Engineer: The target is a TfoX C-terminal domain-containing protein, possibly just one domain of it: MGELSKLPNIGKIVEEQLNQVGIYTEEQLARLGSRQAWLKIQSIDSSACINRLMGLEGAIRKIKKTELPEDVKKELKEFYQEHKLPFY

The starting binder is an antibody Fv with heavy and light chains: VH: QVQLVQSGAEVKKPGASVKVSCKASGYTFTKYVINWMRQAPGQGLEWMGWIWIKKDRRTYADKFQGRVTFTLDTSISTAYMELSRLRSDDTAVYYCARSPIGSTKHRGRMIWGQGTLVTVSS VL: DVVMTQSPLSLPVTLGQPASISCRSSQSLLSQDGKNPLHWYLQKPGQSPQLLIYEASNRDSGVPDRFSGSGSGTDFTLKISRVEAEDVGVYYCQQSISGPYTFGQGTKLEIK

Backbone model:
Amino acid sequence: MGELSKLPNIGKIVEEQLNQVGIYTEEQLARLGSRQAWLKIQSIDSSACINRLMGLEGAIRKIKKTELPEDVKKELKEFYQEHKLPFY
Amino acid sequence: QVQLVQSGAEVKKPGASVKVSCKASGYTFTKYVINWMRQAPGQGLEWMGWIWIKKDRRTYADKFQGRVTFTLDTSISTAYMELSRLRSDDTAVYYCARSPIGSTKHRGRMIWGQGTLVTVSS
Amino acid sequence: DVVMTQSPLSLPVTLGQPASISCRSSQSLLSQDGKNPLHWYLQKPGQSPQLLIYEASNRDSGVPDRFSGSGSGTDFTLKISRVEAEDVGVYYCQQSISGPYTFGQGTKLEIK
Repeated sequence: MGELSKLPNIGKIVEEQLNQVGIYTEEQLARLGSRQAWLKIQSIDSSACINRLMGLEGAIRKIKKTELPEDVKKELKEFYQEHKLPFY
Repeated sequence: QVQLVQSGAEVKKPGASVKVSCKASGYTFTKYVINWMRQAPGQGLEWMGWIWIKKDRRTYADKFQGRVTFTLDTSISTAYMELSRLRSDDTAVYYCARSPIGSTKHRGRMIWGQGTLVTVSS
Repeated sequence: DVVMTQSPLSLPVTLGQPASISCRSSQSLLSQDGKNPLHWYLQKPGQSPQLLIYEASNRDSGVPDRFSGSGSGTDFTLKISRVEAEDVGVYYCQQSISGPYTFGQGTKLEIK
């Protein structure tokens, strides 16, 4: 269990995907931001969902994704709808 | 019954273009993705890209970027694949296939057209 | 690109005997939702591919229960418990974790 999985909302699978795209530390994740980190994950897993995007934002803020401010959730949902890929 | 019916076989010379049609029936055309694949004689399957019909968004495999174009006519539930600057190694059967979007119930469930043979020879 | 590698590429089988086909991916296919978007198709002679197994282990509607899939991550297996004459053709594994969606080289199953 690495450094990132100690953050809220980040489990083993998500940490492994973050590591695959070159994100190994909390500082790297925070510097990059949730949106760009999510795009990198989508490039190796096209099923990256809105809950994952919110989870990354929560991890950066050190809170559960359910505790994100409503305006932040709305902005993230808009970003997700604009950038999501189809998957099957 | 869900069905994808493709246009007939084509014979082309090197340097020409080909446009293959894929007419869908038996389902709501705009709710799915159309994938394009090809299969050279005696070879395996190669993914060329997809079009997300509802969003009018396309992804092309790098190998075909710049030579392939996917277009639509949603009024007749038809997708098109046009491949330009044809060469002899583009000789293949070209397939369209419908795939679902973002549902674990339907994940992995492609339905394929019958294929269109394109022969490129001088 | 995710490279899909099948073995064997040629599989002669006696009618009624089991068959097994291996598929390995160059990267993990374990998606964020805990599922593996790895699919198996059969292409019978002169036909387009038909889906057999989706997400590693789920049989598509109408597929006989003698077909089964297993595996996770990078290693996957398709098994036919008892090969029948109608099972002749080329079997492909395919990943849909990320574009380009890639196929294995194919395994030609023949009755010997």

Where do they meet?

Analyst: The structures and binding effects here are all inferred by computation, not observed. Numbering runs sequentially along each chain rather than by an antibody scheme.

The site has two main parts. One is the target's tail, Lys84 to Tyr88. Its Pro86 rests against heavy Val33, Trp50 and Trp52, while its Tyr88 sits between the heavy and light chains. The other runs from target Ile44, at the end of a helix, into the loop carrying Asp45, Ser46 and Ser47, and faces the light chain's CDR-L1 and CDR-L3.

Engineer: Call the best design so far the template. Is a variant with light Ser96 to Ile and light Ile97 to Gly a weaker or stronger partner?

Analyst: Much weaker, the prediction says. In the template's CDR-L3, Ser96 lies against target Tyr88 and hydrogen-bonds to its backbone, while Ile97 touches target Asp45 and bonds to target Ser46 through its own backbone. The variant has no reliable pose. Losing a hydroxyl or loosening the loop with glycine could each hurt, but their effects can't be separated.

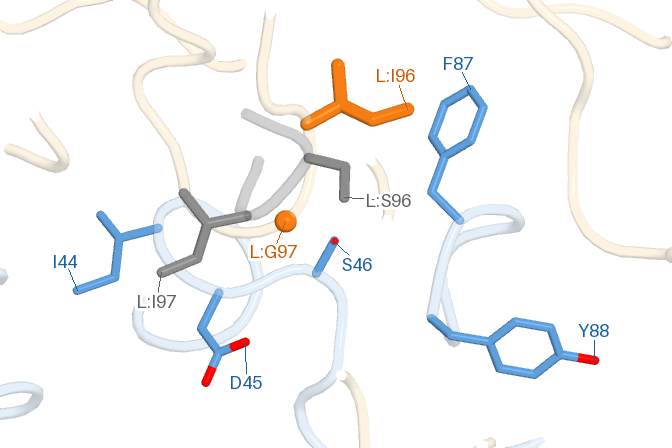
Light Ser96 to Ile and Ile97 to Gly, with old side chains gray, new ones orange, and target residues including Asp45, Ser46 and Tyr88 blue. In every panel, a dashed line is a polar contact in that particular model; the discussion ignores those that don't recur across predictions.

Engineer: Is light Ser31 to Asn an improvement over the template?

Analyst: No, it's a large predicted step backward. This CDR-L1 serine hydrogen-bonds to target Asp45 and Ser47. Asparagine is also polar, but its longer amide may not fit the same geometry here. The variant can't be placed with confidence, so that remains an inference.

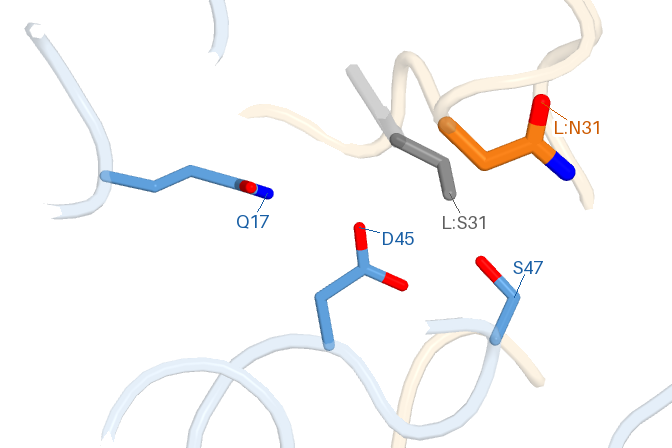
Light Ser31 to Asn, overlaid on the template's pose near target Gln17, Asp45 and Ser47.

Engineer: Does light Pro37 to Val reduce affinity?

Analyst: Yes, it sharply reduces predicted affinity, leaving the binding position uncertain. The proline only grazes target Tyr88, so contacts don't explain the size of the loss. Its ring may help shape CDR-L1.

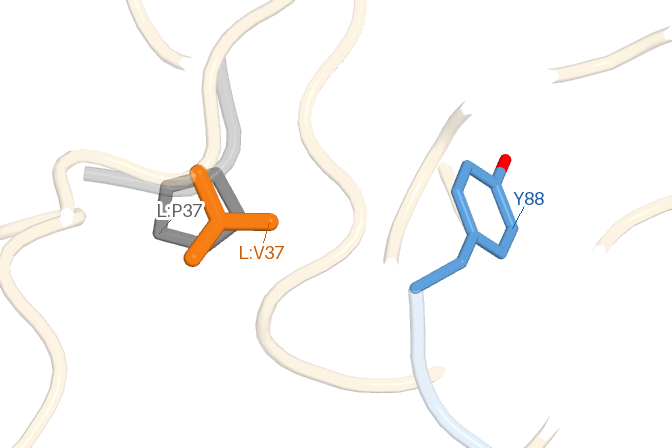
Light Pro37 to Val, overlaid on the template's pose beside target Tyr88.

Engineer: Does heavy Pro100 to Val make a weaker or stronger partner?

Analyst: Far weaker, as modelled. This CDR-H3 proline rests against target Tyr88, and no dependable complex emerges with valine. Valine keeps the nonpolar character but frees the backbone, which suggests that the ring's shape or stiffness matters.

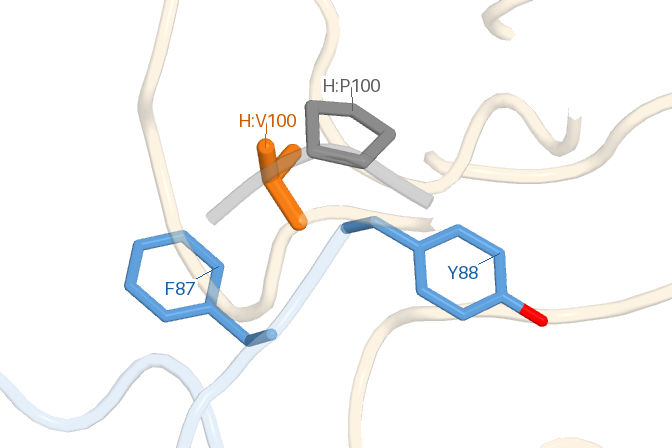
Heavy Pro100 to Val, overlaid on the template's pose near target Phe87 and Tyr88.

Engineer: Is heavy Ile101 to Ala, together with light Ile97 to Tyr, an improvement?

Analyst: No, it's computed to be a major setback. Heavy Ile101 contacts target Pro86, and light Ile97 lies along target Asp45 and Ser46. One swap removes bulk and the other adds a large ring. With both made together and no trustworthy pose, neither can take the blame alone.

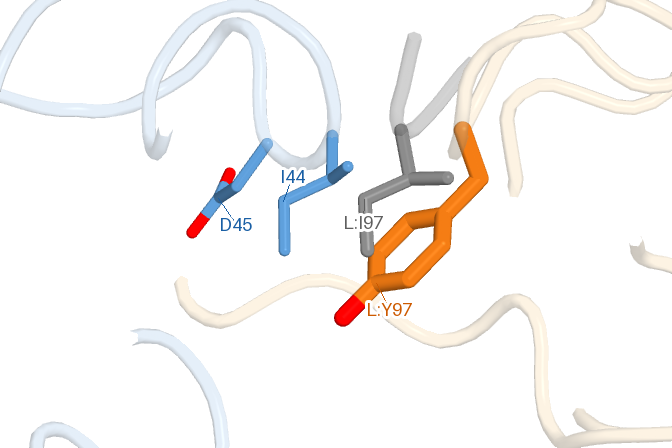
Light Ile97 to Tyr, with target Ile44 and Asp45.

Engineer: Does light Ser98 to Tyr lower affinity?

Analyst: Yes, expected affinity falls steeply. The small CDR-L3 serine fits against target Ile44. A tyrosine ring may crowd that helix end, though the variant's placement is too uncertain to show it.

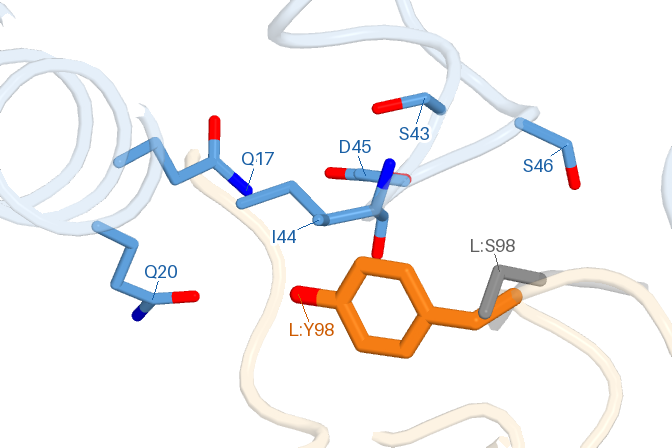
Light Ser98 to Tyr, overlaid on the template's pose near target Ser43, Ile44 and Asp45.

Engineer: Is the light Ser96 to Ala variant weaker or stronger?

Analyst: Much weaker, it appears from the prediction, and without a settled pose. Alanine stays small but lacks the hydroxyl that can bond to the backbone of target Tyr88. Since this swap stands alone, it suggests that the polar group matters and small size isn't enough.

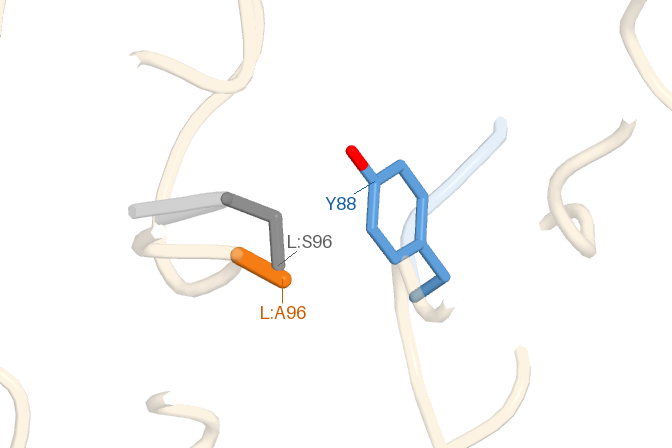
Light Ser96 to Ala, overlaid on the template's pose beside target Tyr88.

Engineer: Does light Ser31 to Asn, paired with light Asp33 to Lys, improve on the template?

Analyst: Yes, it's a predicted improvement, and the pair enters the template. Light Asn31 rests against target Ser47 without the serine's hydrogen bonds. Light Asp33 has no stable contact, whereas the lysine reaches target Ser47 and Phe87, spanning both parts of the site. Light Gln32 also gains contact with target Gln17.

Because the asparagine alone fares badly, the lysine appears to make the difference, perhaps through its reach or by removing negative charge from a loop facing target Asp45. How it would fare beside the original serine is unknown.

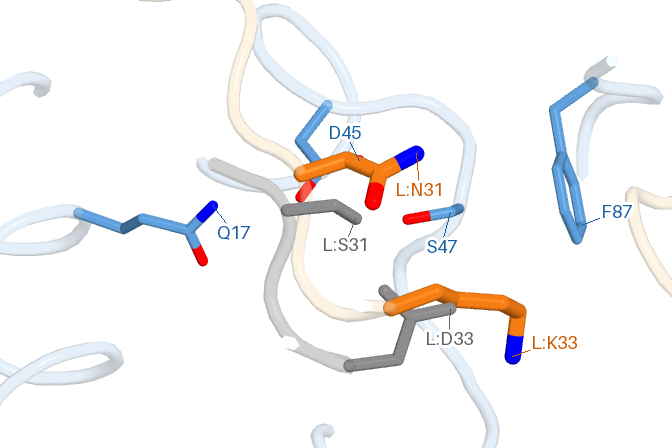
Light Ser31 to Asn and Asp33 to Lys, with target Gln17, Asp45, Ser47 and Phe87.

Engineer: Do heavy Ser103 to Ala and light Tyr101 to Ile together reduce affinity?

Analyst: Yes, they reduce modelled affinity. Heavy Ser103 has no lasting contact, and the alanine only brushes target Phe87. Light Ile101 touches target Tyr88 as the tyrosine does, but Tyr88 loses its packing with heavy Met110 and its hydrogen bond with light Gln94. Light Gln32 also loses target Gln17. The pair seems to disturb the pocket between the chains.

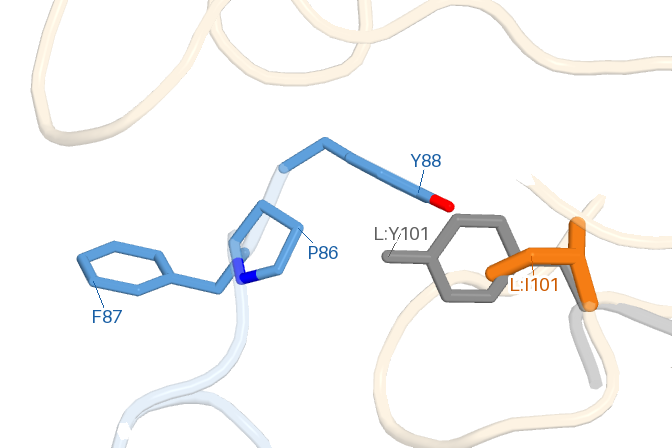
Light Tyr101 to Ile, with target Pro86, Phe87 and Tyr88.

Engineer: Is the binder a weaker or stronger partner with light Ser98 to Ile?

Analyst: Far weaker, by prediction. A hydrophobic side chain might seem a natural neighbor for target Ile44, yet the serine's contact gives way to an uncertain pose. Taken with tyrosine, this points to limited room or a need for a small polar residue.

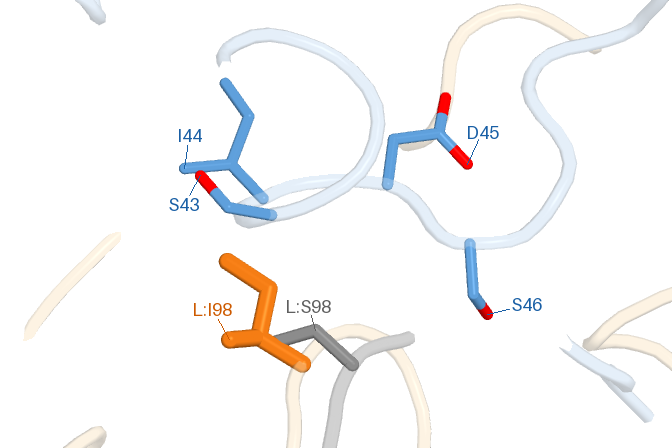
Light Ser98 to Ile, overlaid on the template's pose near target Ile44, Asp45 and Ser46.

Engineer: Is light Gln27 to Ser an improvement?

Analyst: Yes, a computed improvement, so it joins the template. In the preceding template, this CDR-L1 glutamine hydrogen-bonds to the backbone of target Ile44, while the serine makes no consistent contact. The contacts don't explain the gain, but evidently a modelled hydrogen bond isn't always worth keeping.

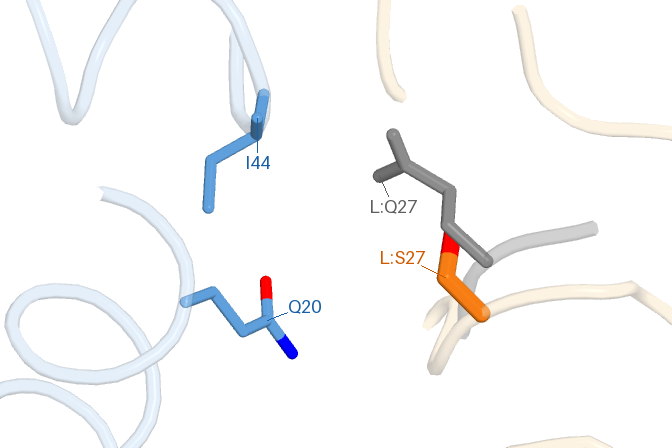
Light Gln27 to Ser, with target Gln20 and Ile44.

Engineer: Does light Asn31 to Asp cost affinity?

Analyst: Yes, a great deal in the prediction. The asparagine lies against target Ser47, and aspartate yields no convincing placement. The two are nearly the same size, so charge is the likelier cause, possibly through repulsion from nearby target Asp45.

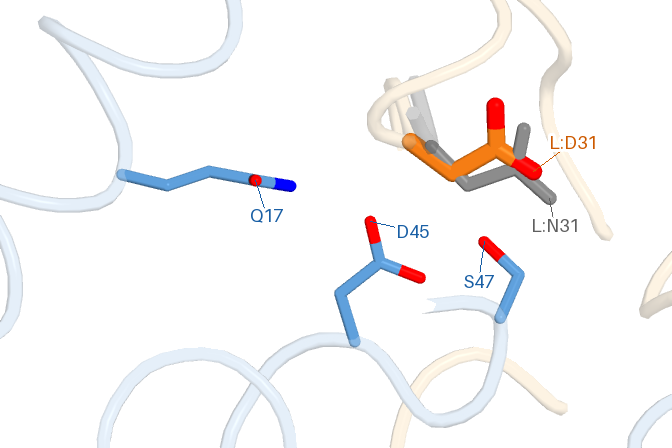
Light Asn31 to Asp, overlaid on the template's pose near target Gln17, Asp45 and Ser47.

Engineer: Is the heavy Ile101 to Met variant a weaker or stronger partner?

Analyst: Weaker, as computed. Isoleucine sits against target Pro86, while methionine only skims Pro86 and Phe87. The longer, more flexible side chain seems to give up that packing with little in return.

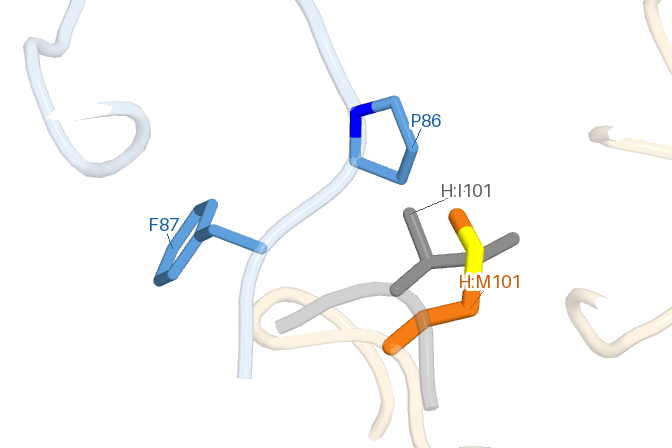
Heavy Ile101 to Met, with target Pro86 and Phe87.

Engineer: Is light Pro37 to Ile, with light Ser98 to Asn, better than the template?

Analyst: No, it's modelled as a long step backward. The proline's faint touch on target Tyr88 and the serine's contact with target Ile44 have no clear replacements, since the pose is unreliable. Other swaps at each position fare badly alone, so either could be responsible.

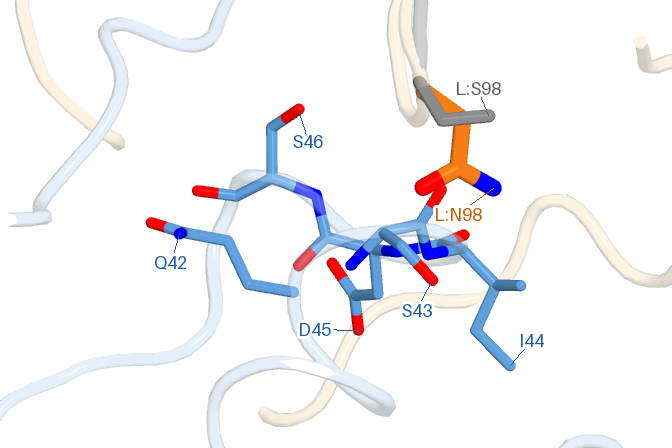
Light Ser98 to Asn, overlaid on the template's pose near target Ser43, Ile44 and Asp45.

Engineer: Does heavy Ile101 to Asp reduce affinity?

Analyst: No, it raises predicted affinity, and the variant becomes the template. The isoleucine's packing against target Pro86 gives way to a hydrogen bond between the aspartate's backbone and that of target Phe87. The side chain doesn't make this bond, so its role may be indirect, favoring a CDR-H3 shape that isoleucine and methionine don't.

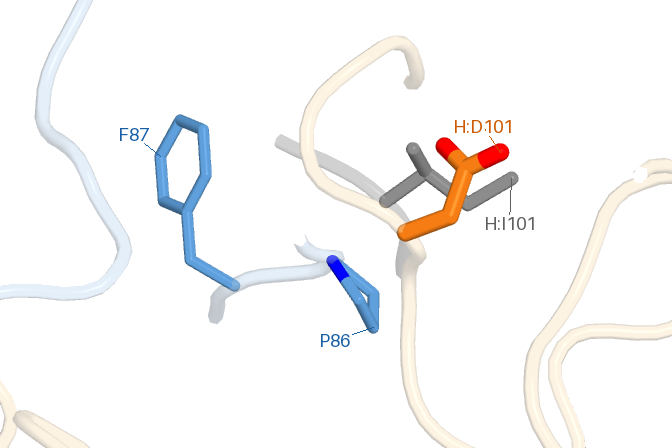
Heavy Ile101 to Asp, with target Pro86 and Phe87.

Engineer: Does heavy Trp52 to Thr, with light Pro37 to Tyr, give a weaker or stronger partner?

Analyst: Far weaker, by prediction, with no secure pose. The CDR-H2 tryptophan covers target Lys84, Leu85 and Pro86, a surface threonine is probably too small to span. But replacing light Pro37, beside target Tyr88, accompanies large losses in other variants, so the tryptophan's share is unknown.

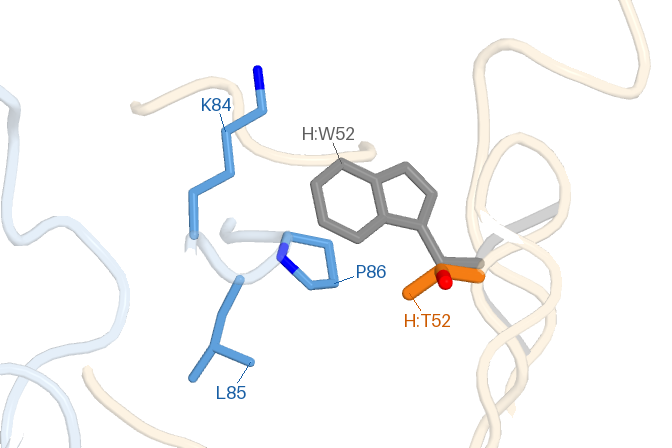
Heavy Trp52 to Thr, overlaid on the template's pose near target Lys84, Leu85 and Pro86.

Engineer: Is heavy Arg107 to Lys an improvement over the template?

Analyst: No, it's predicted to be on par, so the template keeps arginine. This CDR-H3 residue touches target Phe87 and Tyr88 in the starting design, but has no persistent contact in the current template. Nor does lysine, which also preserves the positive charge, so the swap probably changes little at the interface.

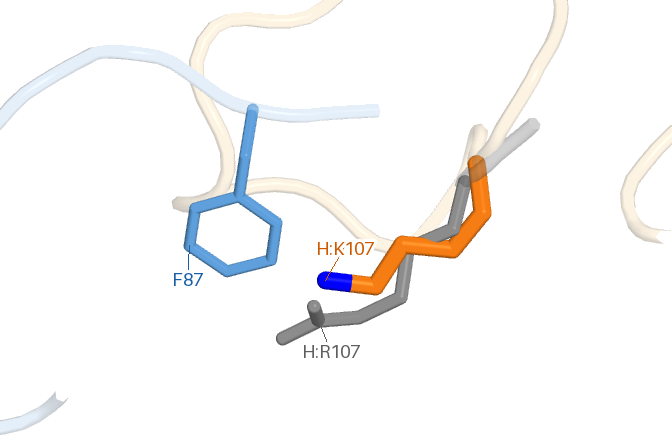
Heavy Arg107 to Lys, with target Phe87.

Engineer: What is the best design overall?

Analyst: It carries light Gln27 to Ser, Ser31 to Asn and Asp33 to Lys, plus heavy Ile101 to Asp. Its interface is confidently modelled, and it is predicted to bind far better than the start: VH: QVQLVQSGAEVKKPGASVKVSCKASGYTFTKYVINWMRQAPGQGLEWMGWIWIKKDRRTYADKFQGRVTFTLDTSISTAYMELSRLRSDDTAVYYCARSPDGSTKHRGRMIWGQGTLVTVSS VL: DVVMTQSPLSLPVTLGQPASISCRSSSSLLNQKGKNPLHWYLQKPGQSPQLLIYEASNRDSGVPDRFSGSGSGTDFTLKISRVEAEDVGVYYCQQSISGPYTFGQGTKLEIK

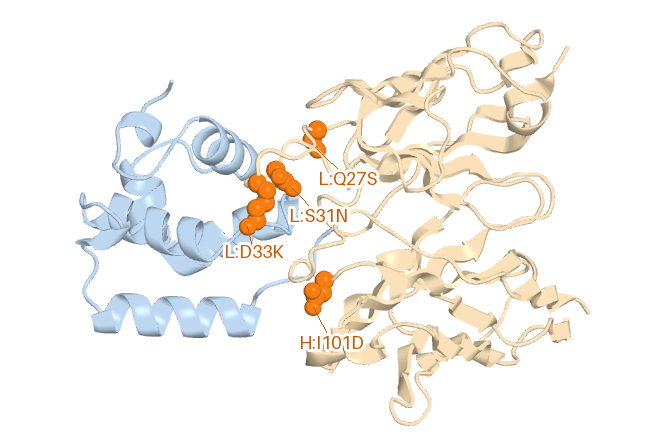
The whole final complex, with the target pale blue, the binder pale orange and side chains that differ from the start as orange spheres.

Engineer: What does this target want from a binder?

Analyst: The predictions favor enclosing target Tyr88 with heavy Pro100 and Met110 and light His39 and Tyr101, with polar light Gln94 and Ser96 supplying hydrogen bonds. Heavy Trp50 and Trp52 offer broad aromatic surfaces to target Leu85 and Pro86, and the backbone of heavy Asp101 and Gly102 pairs with target Phe87.

Along the target's Ile44 to Ser47 stretch, they favor light Ile97 with its backbone bonds, small serines at light 27 and 98, and neutral light Asn31 accompanied by the long, positive Lys33. They disfavor bulk at light 98, negative charge at light 31, methionine at heavy 101, losing the hydroxyl at light 96, and replacing light Pro37 or heavy Pro100.